Designing a minibinder against a YceI family protein

An arginine sits on a helix of the target, a YceI family protein from Ilumatobacter, with a lysine and a histidine for neighbours. Nearby strands and loops offer greasy side chains: methionine, leucine, valine and phenylalanine. Our binder has 63 residues and three helices. Every structure here is computed, and every verdict on binding comes from a prediction rather than a measurement.

The target sequence: MTTTQLPAGTTQLPAGIWQLDTGATTVNVSVKMLGVFTVPATLAVTSGTIEIDANHEVTRVDVTVAAASYSSKNAKRNKHVVSRDFLDTDNHAAISFRAEHVSSNDATHTAAGVVTIKGQSSPVDVAIAGVDVTGDTGSFTATATVDRKAIGVGKLPAFVVGQNLQLKVAAIARRIS

The starting binder: MKIDKEFFEKLLKLYLKFKKSGHFKNEKDLRYFFAVFNYAYPNDKGDDDEEVYKEFLKLIKKQ

Backbone model:
């Protein structure tokens, strides 16, 4: 069996099935409120799979996040976010993202996919950067701007809730096959 | 609860900005603003929301 290391500076991922390390992957979300607050929170990934074919092209991305895992320093906000008045996590336990390819333009990679929240699907472009692979372990960052309509607050005044939620993922993935 | 100076200073400052912009027509608007402020504030104060609201009312009457 031969172990192959990628050259320094390469962004080409080895073919195979890669899974997110859920304990090592972090998801940060933020939104601006009242024009002055950046309201941060975290979410926990429950699973993530990235399939890469023999041509080193991503053919499937499938990520699931526990909607009830929303966590911030404001306990009242944490309770509201999971309640029937907002995410209704008892009935919609998963937030998911799916994409069927990743395109590249210069040093940037984009997964144009679909996020599903409360059973409603919305298109989202996820920017992927900082890909670093050592053996069967890879790391990268993923960022996205998600329209607030995806979480059902599109009719609120803009000074109450900013137009977009900012998503930042620091991911660790491992090749399993 | 009544000693968190930073919370009330930010609340009052933002209230005055929104008042100047004409955002408050009645008590319902003021209560909505207060609820959103609490929602957006970085951390949970742990205090009874109604007691904090009464203290806020005292502060804005002094303006």
């Amino acid at each position: 069996m031969t172990t192959t290391q990628l050259p320094a500076g390469t962004t080409q991922l080895p073919a195979g099935i890669w899974q997110l390390d859920t304990g090592a992957t972090t998801v940060n979300v933020s939104v601006k409120m009242l024009g002055v607050f950046t309201v941060p929170a975290t979410l926990a990934v429950t699973s993530g799979t990235i399939e890469i074919d023999a041509n080193h092209e991503v053919t499937r991305v499938d990520v699931t996040v526990a909607a009830a895992s929303y966590s911030s320093k404001n306990a009242k906000r944490n309770k509201h976010v999971v309640s029937r008045d907002f995410l209704d996590t008892d009935n919609h336990a998963a937030i998911s993202f799916r994409a069927e390819h990743v395109s590249s333009n210069d040093a940037t990679h984009t997964a144009a996919g679909v996020v599903t929240i409360k059973g409603q699907s919305s298109p989202v472009d996820v920017a992927i950067a900082g890909v670093d692979v050592t053996g069967d372990t890879g790391s990268f960052t993923a960022t996205a701007t998600v329209d607030r309509k995806a979480i059902g607050v599109g009719k609120l005044p803009a000074f109450v809730v900013g137009q977009n939620l900012q998503l930042k993922v620091a991911a660790i993935a491992r090749r399993i096959s | 609860m009544k000693i968190d100076k930073e919370f009330f200073e930010k609340l009052l400052k933002l209230y005055l900005k929104f008042k100047k912009s004409g955002h408050f027509k009645n008590e319902k608007d003021l209560r909505y603003f207060f609820a959103v402020f609490n929602y957006a504030y970085p951390n949970d104060k742990g205090d009874d929301d109604e007691e904090v609201y009464k203290e806020f009312l005292k502060l804005i009457k002094k303006q």

Each step makes substitutions in the working design, the best binder so far, and is compared with it.

We begin with aspartate in place of Lys10 and Tyr39, threonine in place of Asn43, and glutamate in place of Asp49. Lys10 has no steady contact. Tyr39 lies against target Met33, Arg77 and His80, Asn43 touches target Lys73, and Asp49 forms a salt bridge with target Lys76. With these substitutions, the binder ends up binding worse in the prediction. The model cannot place it reliably, so the cause stays open.

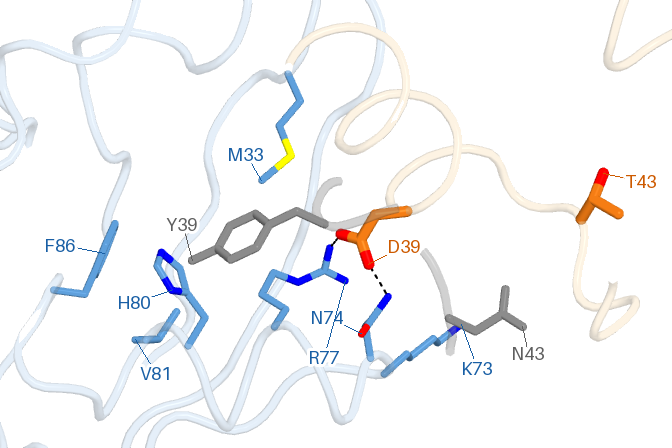
Aspartate in place of Tyr39 and threonine in place of Asn43 near target Lys73, Arg77 and His80, with old side chains gray, new ones orange and target residues blue. In every panel, a dashed line is a polar contact in that particular model; a bond that most other predictions lack is treated as absent in the text.

Next come histidine in place of Asn38, asparagine in place of Tyr41, serine in place of Asn43 and phenylalanine in place of Asp44. This stretch follows target Lys73 to Arg77, making backbone hydrogen bonds, and Tyr41 also touches target Phe37. Provided these substitutions are present, the predicted hold loosens greatly. No trustworthy pose emerges, perhaps because the hydrogen-bonded stretch is disturbed.

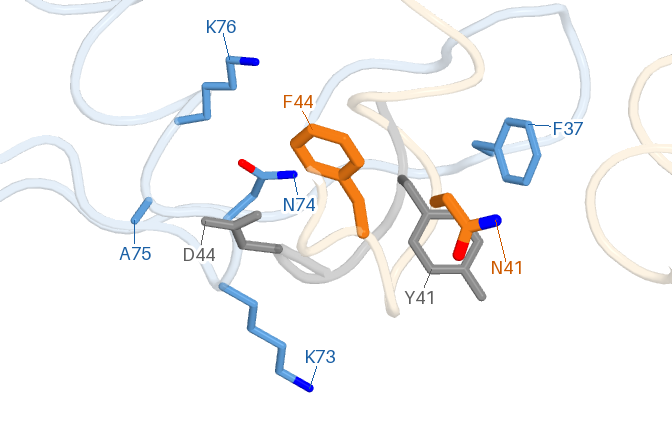
Phenylalanine in place of Asp44 and asparagine in place of Tyr41, with target Phe37 and Lys73 to Lys76.

Now consider tryptophan in place of Ala35, a residue of the second helix with no steady target contact. If it is introduced, binding is predicted to improve. The indole rests against target His80, probably covering surface that a methyl group cannot reach. Trp35 joins the working design.

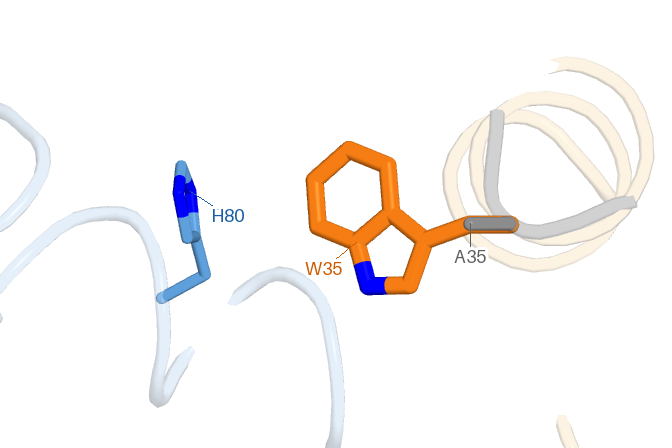
Tryptophan in place of Ala35, beside target His80.

The next step puts isoleucine in place of Asp44, a loop residue that now touches target Lys76 and hydrogen-bonds to its backbone. In our computational screen, this is predicted to weaken binding sharply, and the pose becomes uncertain. A hydrocarbon side chain cannot accept a hydrogen bond, so the carboxylate probably helps to seat this loop.

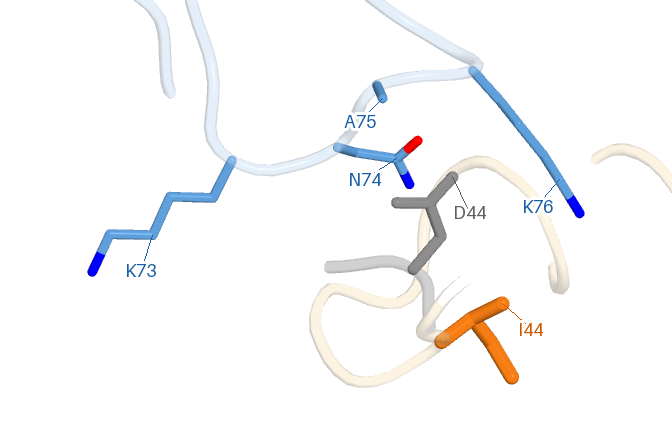
Isoleucine in place of Asp44, laid onto the earlier design's pose beside target Lys73 to Lys76.

Take aspartate in place of Tyr39 by itself. The tyrosine spans target Met33, Arg77 and His80, hydrogen-bonding with the latter two. Here the binder ends up with far worse predicted binding. Asp39 gains a salt bridge to target Arg77 and hydrogen bonds to Asn74, but leaves Met33 and His80, while binder Asn38 and Tyr41 lose their bonds to target Asn74. In this setting, the charge pair apparently cannot repay those losses.

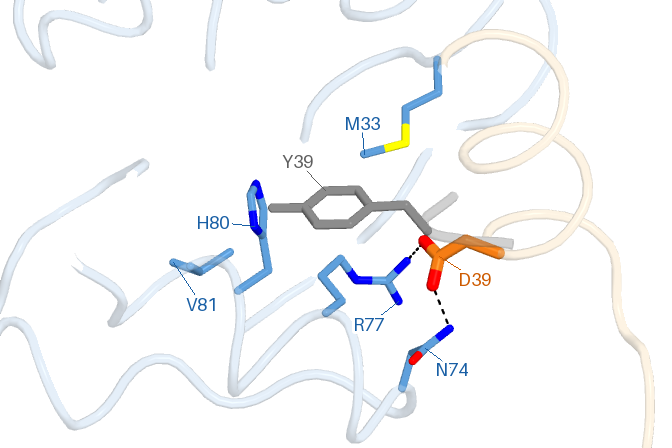
Aspartate in place of Tyr39, with target Met33, Asn74, Arg77 and His80.

Aspartate in place of Tyr39 returns with histidine in place of Phe18, tyrosine in place of Trp35 and isoleucine in place of Asn43. Phe18 touches target Leu34 and Phe159, Trp35 touches target His80, and Asn43 only grazes the target. Provided all four are present, the modelled hold is much looser. His18 bonds to the backbone of target Leu34, but Tyr35 and Ile43 find no steady partner and Asp39 forms no salt bridge. Losing both large rings near target His80 may be the cost.

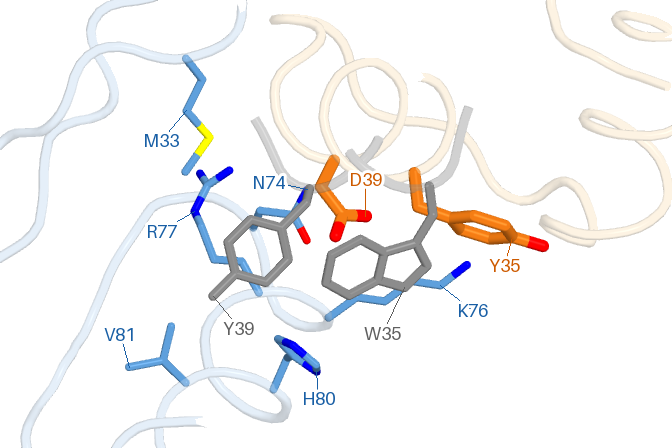
Aspartate in place of Tyr39 and tyrosine in place of Trp35, near target Met33, Arg77 and His80.

We turn to leucine in place of Phe18, tyrosine in place of Phe33, isoleucine in place of Ala40 and histidine in place of Asp44. Phe18 touches target Leu34 and Phe33 grazes it, Ala40 sits against target Met33 and Phe37, and Asp44 holds target Lys76. If these are introduced, binding is expected to weaken greatly. Tyr33 and Ile40 reach target Leu34, but Leu18 leaves it, His44 loses contact, and the Phe37 rings of binder and target separate. Crowding at position 40 and the lost aspartate are both plausible causes.

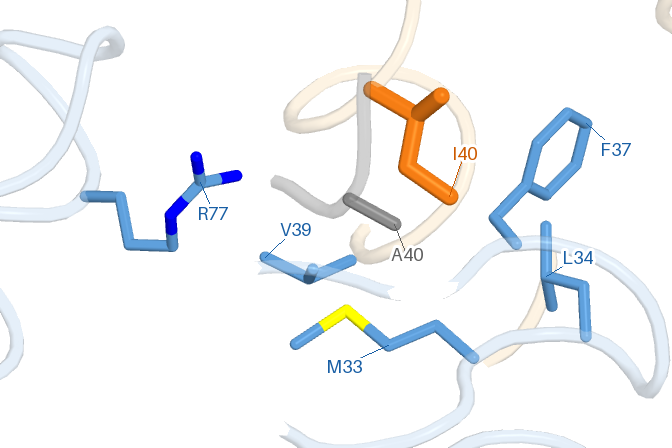
Isoleucine in place of Ala40, among target Met33, Leu34 and Phe37.

Another step brings serine in place of Lys10, leucine in place of Ala40, alanine in place of Pro42 and glutamate in place of Asp47. Ala40 and Pro42 both touch target Phe37, Asp47 brushes target Lys76, and Lys10 has no steady partner. The screen predicts much weaker binding. Leu40 adds target Leu34, but the other new residues make no steady contact and the Phe37 rings part again. A bigger residue at 40 may wedge the surfaces apart, although it is not tested alone here.

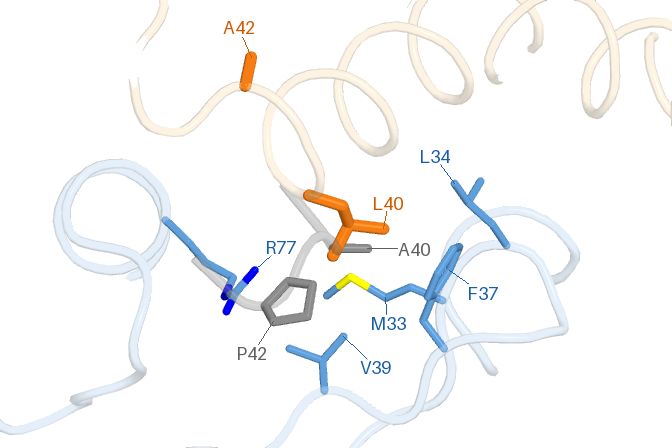
Leucine in place of Ala40 and alanine in place of Pro42, near target Met33, Leu34 and Phe37.

Now we have serine in place of Asp4, glycine in place of Val36, aspartate in place of Tyr39 and tyrosine in place of Asp47. Asp4 has no steady contact, Val36 touches target Leu34 and Val160, Tyr39 spans target Met33 to His80, and Asp47 brushes target Lys76. With this set, the binder ends up binding better in the prediction, and all four are carried forward.

Asp39 now combines the salt bridge to target Arg77 with contact to Met33. Trp35 trades target His80 for Met33, and Tyr47 makes a backbone hydrogen bond with target Lys76. Glycine, which only skims the target, may let the helix settle differently, but no substitution can take sole credit. Notice that the same aspartate fares badly alone: its value depends on the rest of the binder.

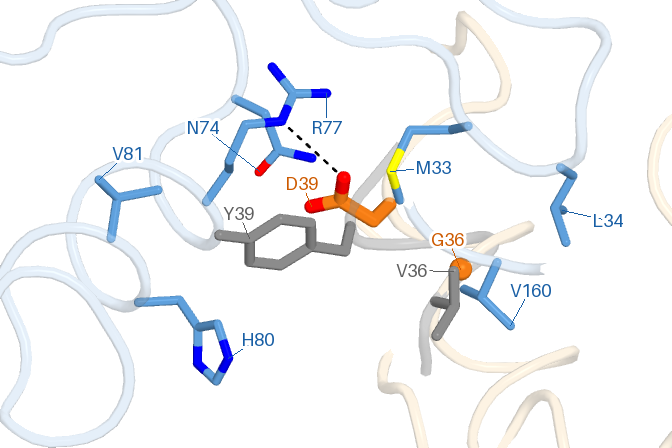
Aspartate in place of Tyr39 and glycine in place of Val36, with target Met33, Leu34, Arg77 and Val160.

Consider asparagine in place of Asp29, which now touches target Phe159. Provided it is present, the predicted hold stays about the same. Asn29 touches the same ring, suggesting that charge matters little here. The working design keeps aspartate.

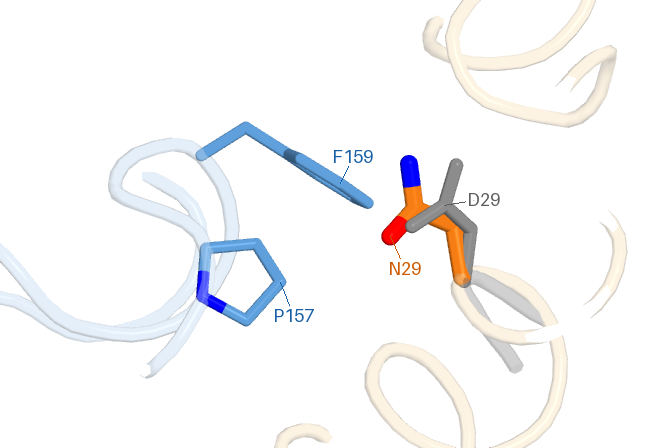
Asparagine in place of Asp29, beside target Pro157 and Phe159.

Next are leucine in place of Phe18, arginine in place of Phe37, glutamate in place of Asp39 and asparagine in place of Asp49. Both phenylalanines touch target Leu34, and binder Phe37 also meets target Phe37. The aspartates pair with target Arg77 and Lys76 respectively. If these go in, predicted binding weakens severely. Both salt bridges vanish, although Glu39 bonds to target His80. Leu18 leaves target Leu34 and Arg37 only grazes it, so greasy and charged contacts probably suffer together.

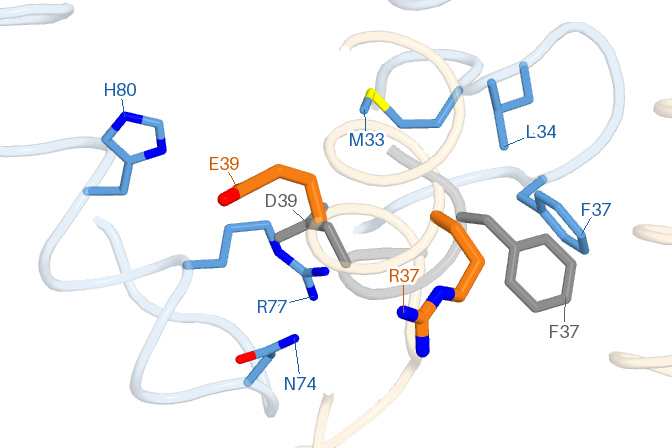
Glutamate in place of Asp39 and arginine in place of Phe37, with target Leu34, Phe37, Arg77 and His80.

Try aspartate in place of Ala40, the small residue against target Met33 and Phe37. Our screen predicts a large loss of binding. Asp40 forms a salt bridge with target Arg77, while Asp39 gives up that bridge and target Met33, pairing with Lys76 instead. The new charge seems to displace an existing partner while paying to shed water among greasy residues.

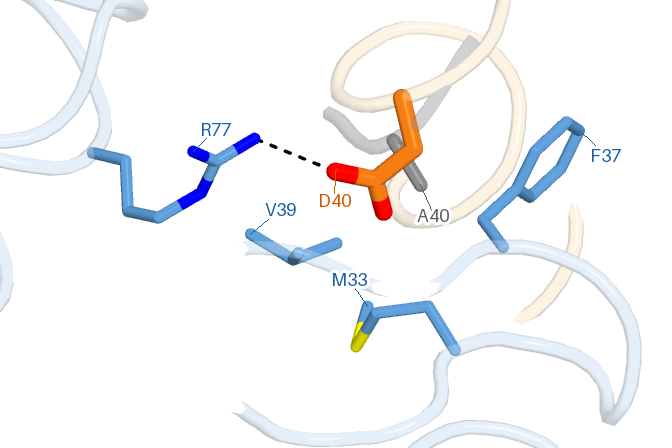
Aspartate in place of Ala40, among target Met33, Phe37, Val39 and Arg77.

The following step has glutamate in place of Leu14 and Asp29, and leucine in place of Phe18 and Phe37. Leu14, Phe18 and Phe37 surround target Leu34, while Asp29 touches target Phe159. The binder ends up with far poorer computed binding. Both glutamates keep their predecessors' contacts, but the leucines largely withdraw from target Leu34. A carboxylate against target Leu34 and Val36 is probably a poor replacement for the lost hydrophobic cover.

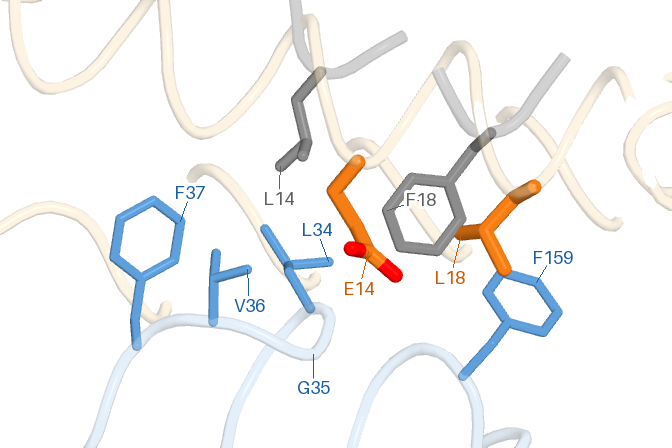
Glutamate in place of Leu14 and leucine in place of Phe18, near target Leu34, Val36 and Phe159.

Now take alanine in place of Leu14, leucine in place of Phe18, histidine in place of Phe37 and tryptophan in place of Tyr41. Together the old residues cover target Leu34, Val36, Phe37 and Phe159. Provided these substitutions are present, the hold is expected to loosen greatly. The binder finds no dependable position, plausibly because so much of its greasy face shrinks at once.

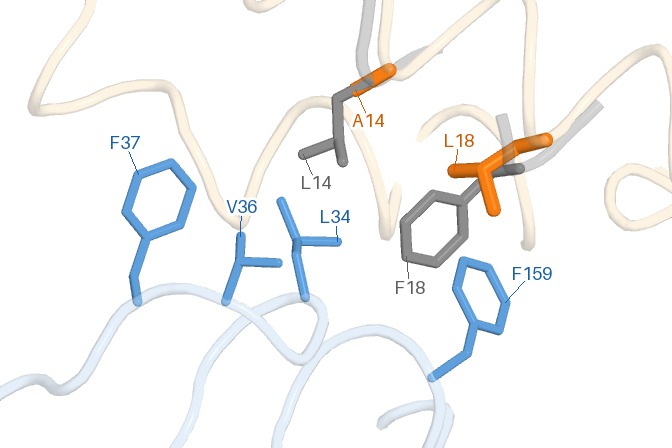
Leucine in place of Phe18 and alanine in place of Leu14, laid onto the earlier design's pose by target Leu34, Val36 and Phe159.

We come to aspartate in place of Glu9, histidine in place of Phe18, asparagine in place of His23 and isoleucine in place of Phe24. Glu9 has no steady contact. The others touch target Phe159, and Phe18 also touches target Leu34. If these are introduced, binding is predicted to improve, and all four enter the working design.

His18 keeps both partners and adds a hydrogen bond to the backbone of target Leu34. Asn23 and Ile24 stay on target Phe159, binder Phe33 joins them, and Lys10 and Leu14 reach target Phe37. A flat ring that also hydrogen-bonds is an attractive explanation, but histidine is never tested alone and appeared earlier in a losing combination.

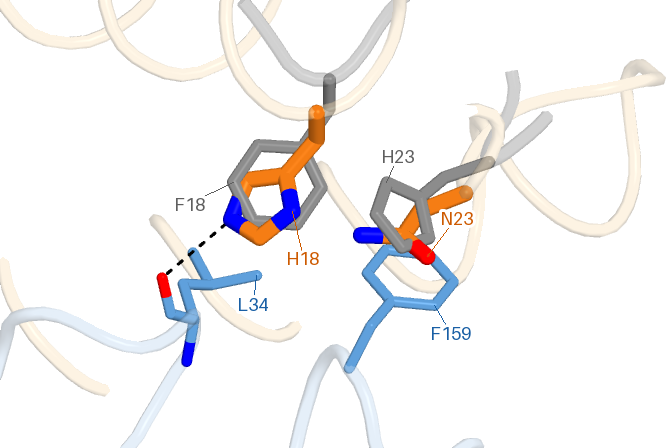
Histidine in place of Phe18 and asparagine in place of His23, with target Leu34 and Phe159.

Next we place arginine in place of Lys10, glutamine in place of Leu14, glutamate in place of Phe33 and valine in place of Phe37. The old residues share target Leu34, Val36, Phe37 and Phe159 among them. In the screen, predicted binding falls steeply, and no reliable pose remains. Polar or smaller side chains probably leave this hydrophobic patch poorly covered.

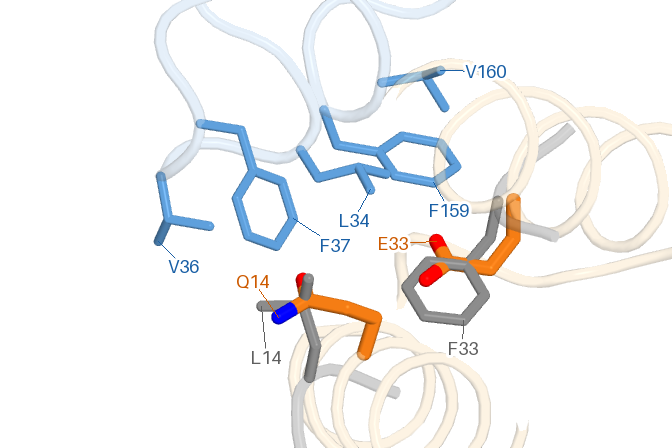
Glutamine in place of Leu14 and glutamate in place of Phe33, near target Leu34, Val36 and Phe159.

Consider tyrosine in place of Phe33, which touches target Leu34 and Phe159. The binder ends up binding about as well as before in the prediction. Tyr33 keeps both contacts, so the ring seems to do the work and the hydroxyl is tolerated. Phenylalanine stays.

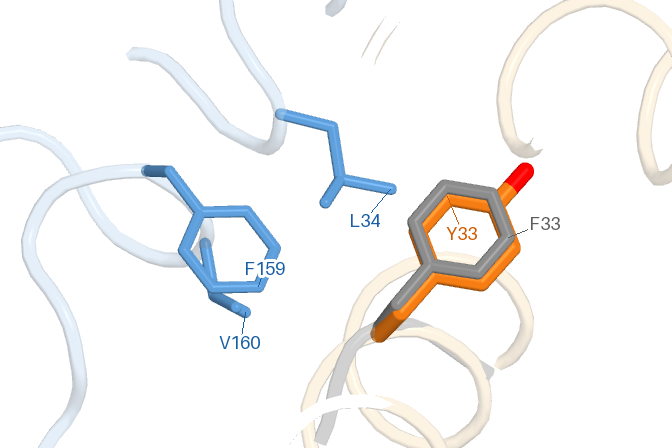
Tyrosine in place of Phe33, with target Leu34, Phe159 and Val160.

Another step uses tyrosine in place of Lys17, phenylalanine in place of Tyr32, arginine in place of Gly36 and leucine in place of Asp49. Tyr32 rests on target Leu156 and Pro157, and the rest only skim the target. Provided these are present, the modelled hold slackens greatly. Phe32 keeps its contacts, while Tyr17 and Leu49 have no steady ones. Arg36 reaches target Met33, Leu34, Val160 and His80, but Trp35 loses target Met33 and Val160. The long arginine may take space that the tryptophan uses better.

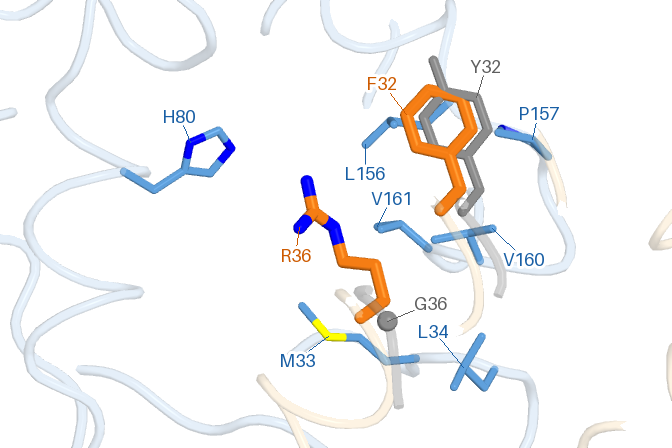
Arginine in place of Gly36 and phenylalanine in place of Tyr32, with target Met33, His80, Leu156 and Val160.

Now put glutamate in place of Ala40, still lying against target Met33 and Phe37. If it is introduced, binding is predicted to weaken greatly. Glu40 pairs with target Arg77 but leaves Met33, and Asp39 loses its backbone hydrogen bond with that arginine. As with aspartate, a salt bridge seems unable to compensate for bulk and charge in this spot.

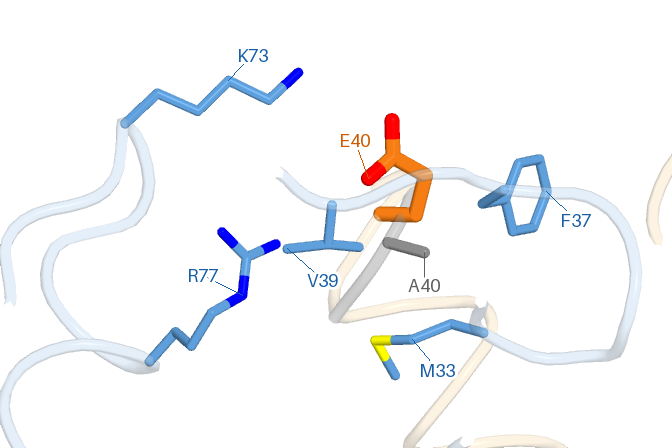
Glutamate in place of Ala40, near target Met33, Phe37 and Arg77.

The best design therefore carries Ser4, Asp9, His18, Asn23, Ile24, Trp35, Gly36, Asp39 and Tyr47. It is predicted to bind far better than the start, with a confidently modelled interface.

Its sequence: MKISKEFFDKLLKLYLKHKKSGNIKNEKDLRYFFWGFNDAYPNDKGYDDEEVYKEFLKLIKKQ

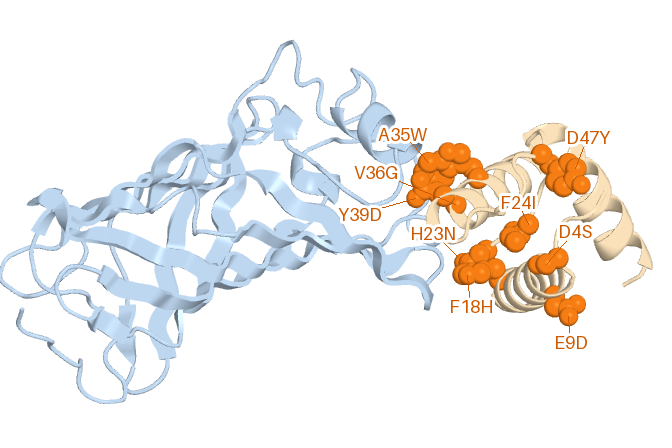
The whole final complex, with the target pale blue, the binder pale orange and side chains that differ from the start as orange spheres.

What does this target want? The predictions favor hydrophobic cover for target Leu34, Val36, Phe37 and Phe159, supplied by binder Leu14, Phe37, Tyr41 and an aromatic ring at 33. Binder His18 adds a backbone hydrogen bond to this patch, with Asn23 and Ile24 against target Phe159. Binder Tyr32 covers target Leu156 and Pro157, and the large ring of Trp35 ends up against target Met33, Leu156, Val160 and Val161.

On the polar side, the predictions favor binder Asp39 facing target Arg77, but only in the combination that includes Gly36. They also favor keeping binder Asp44, although it is not among the final design's steady contacts, and keeping position 40 as small as alanine. They disfavor combinations that shrink or charge binder positions 14 and 37, or that put arginine at 36. Above all, they caution against adding a salt bridge at the expense of contacts already in place.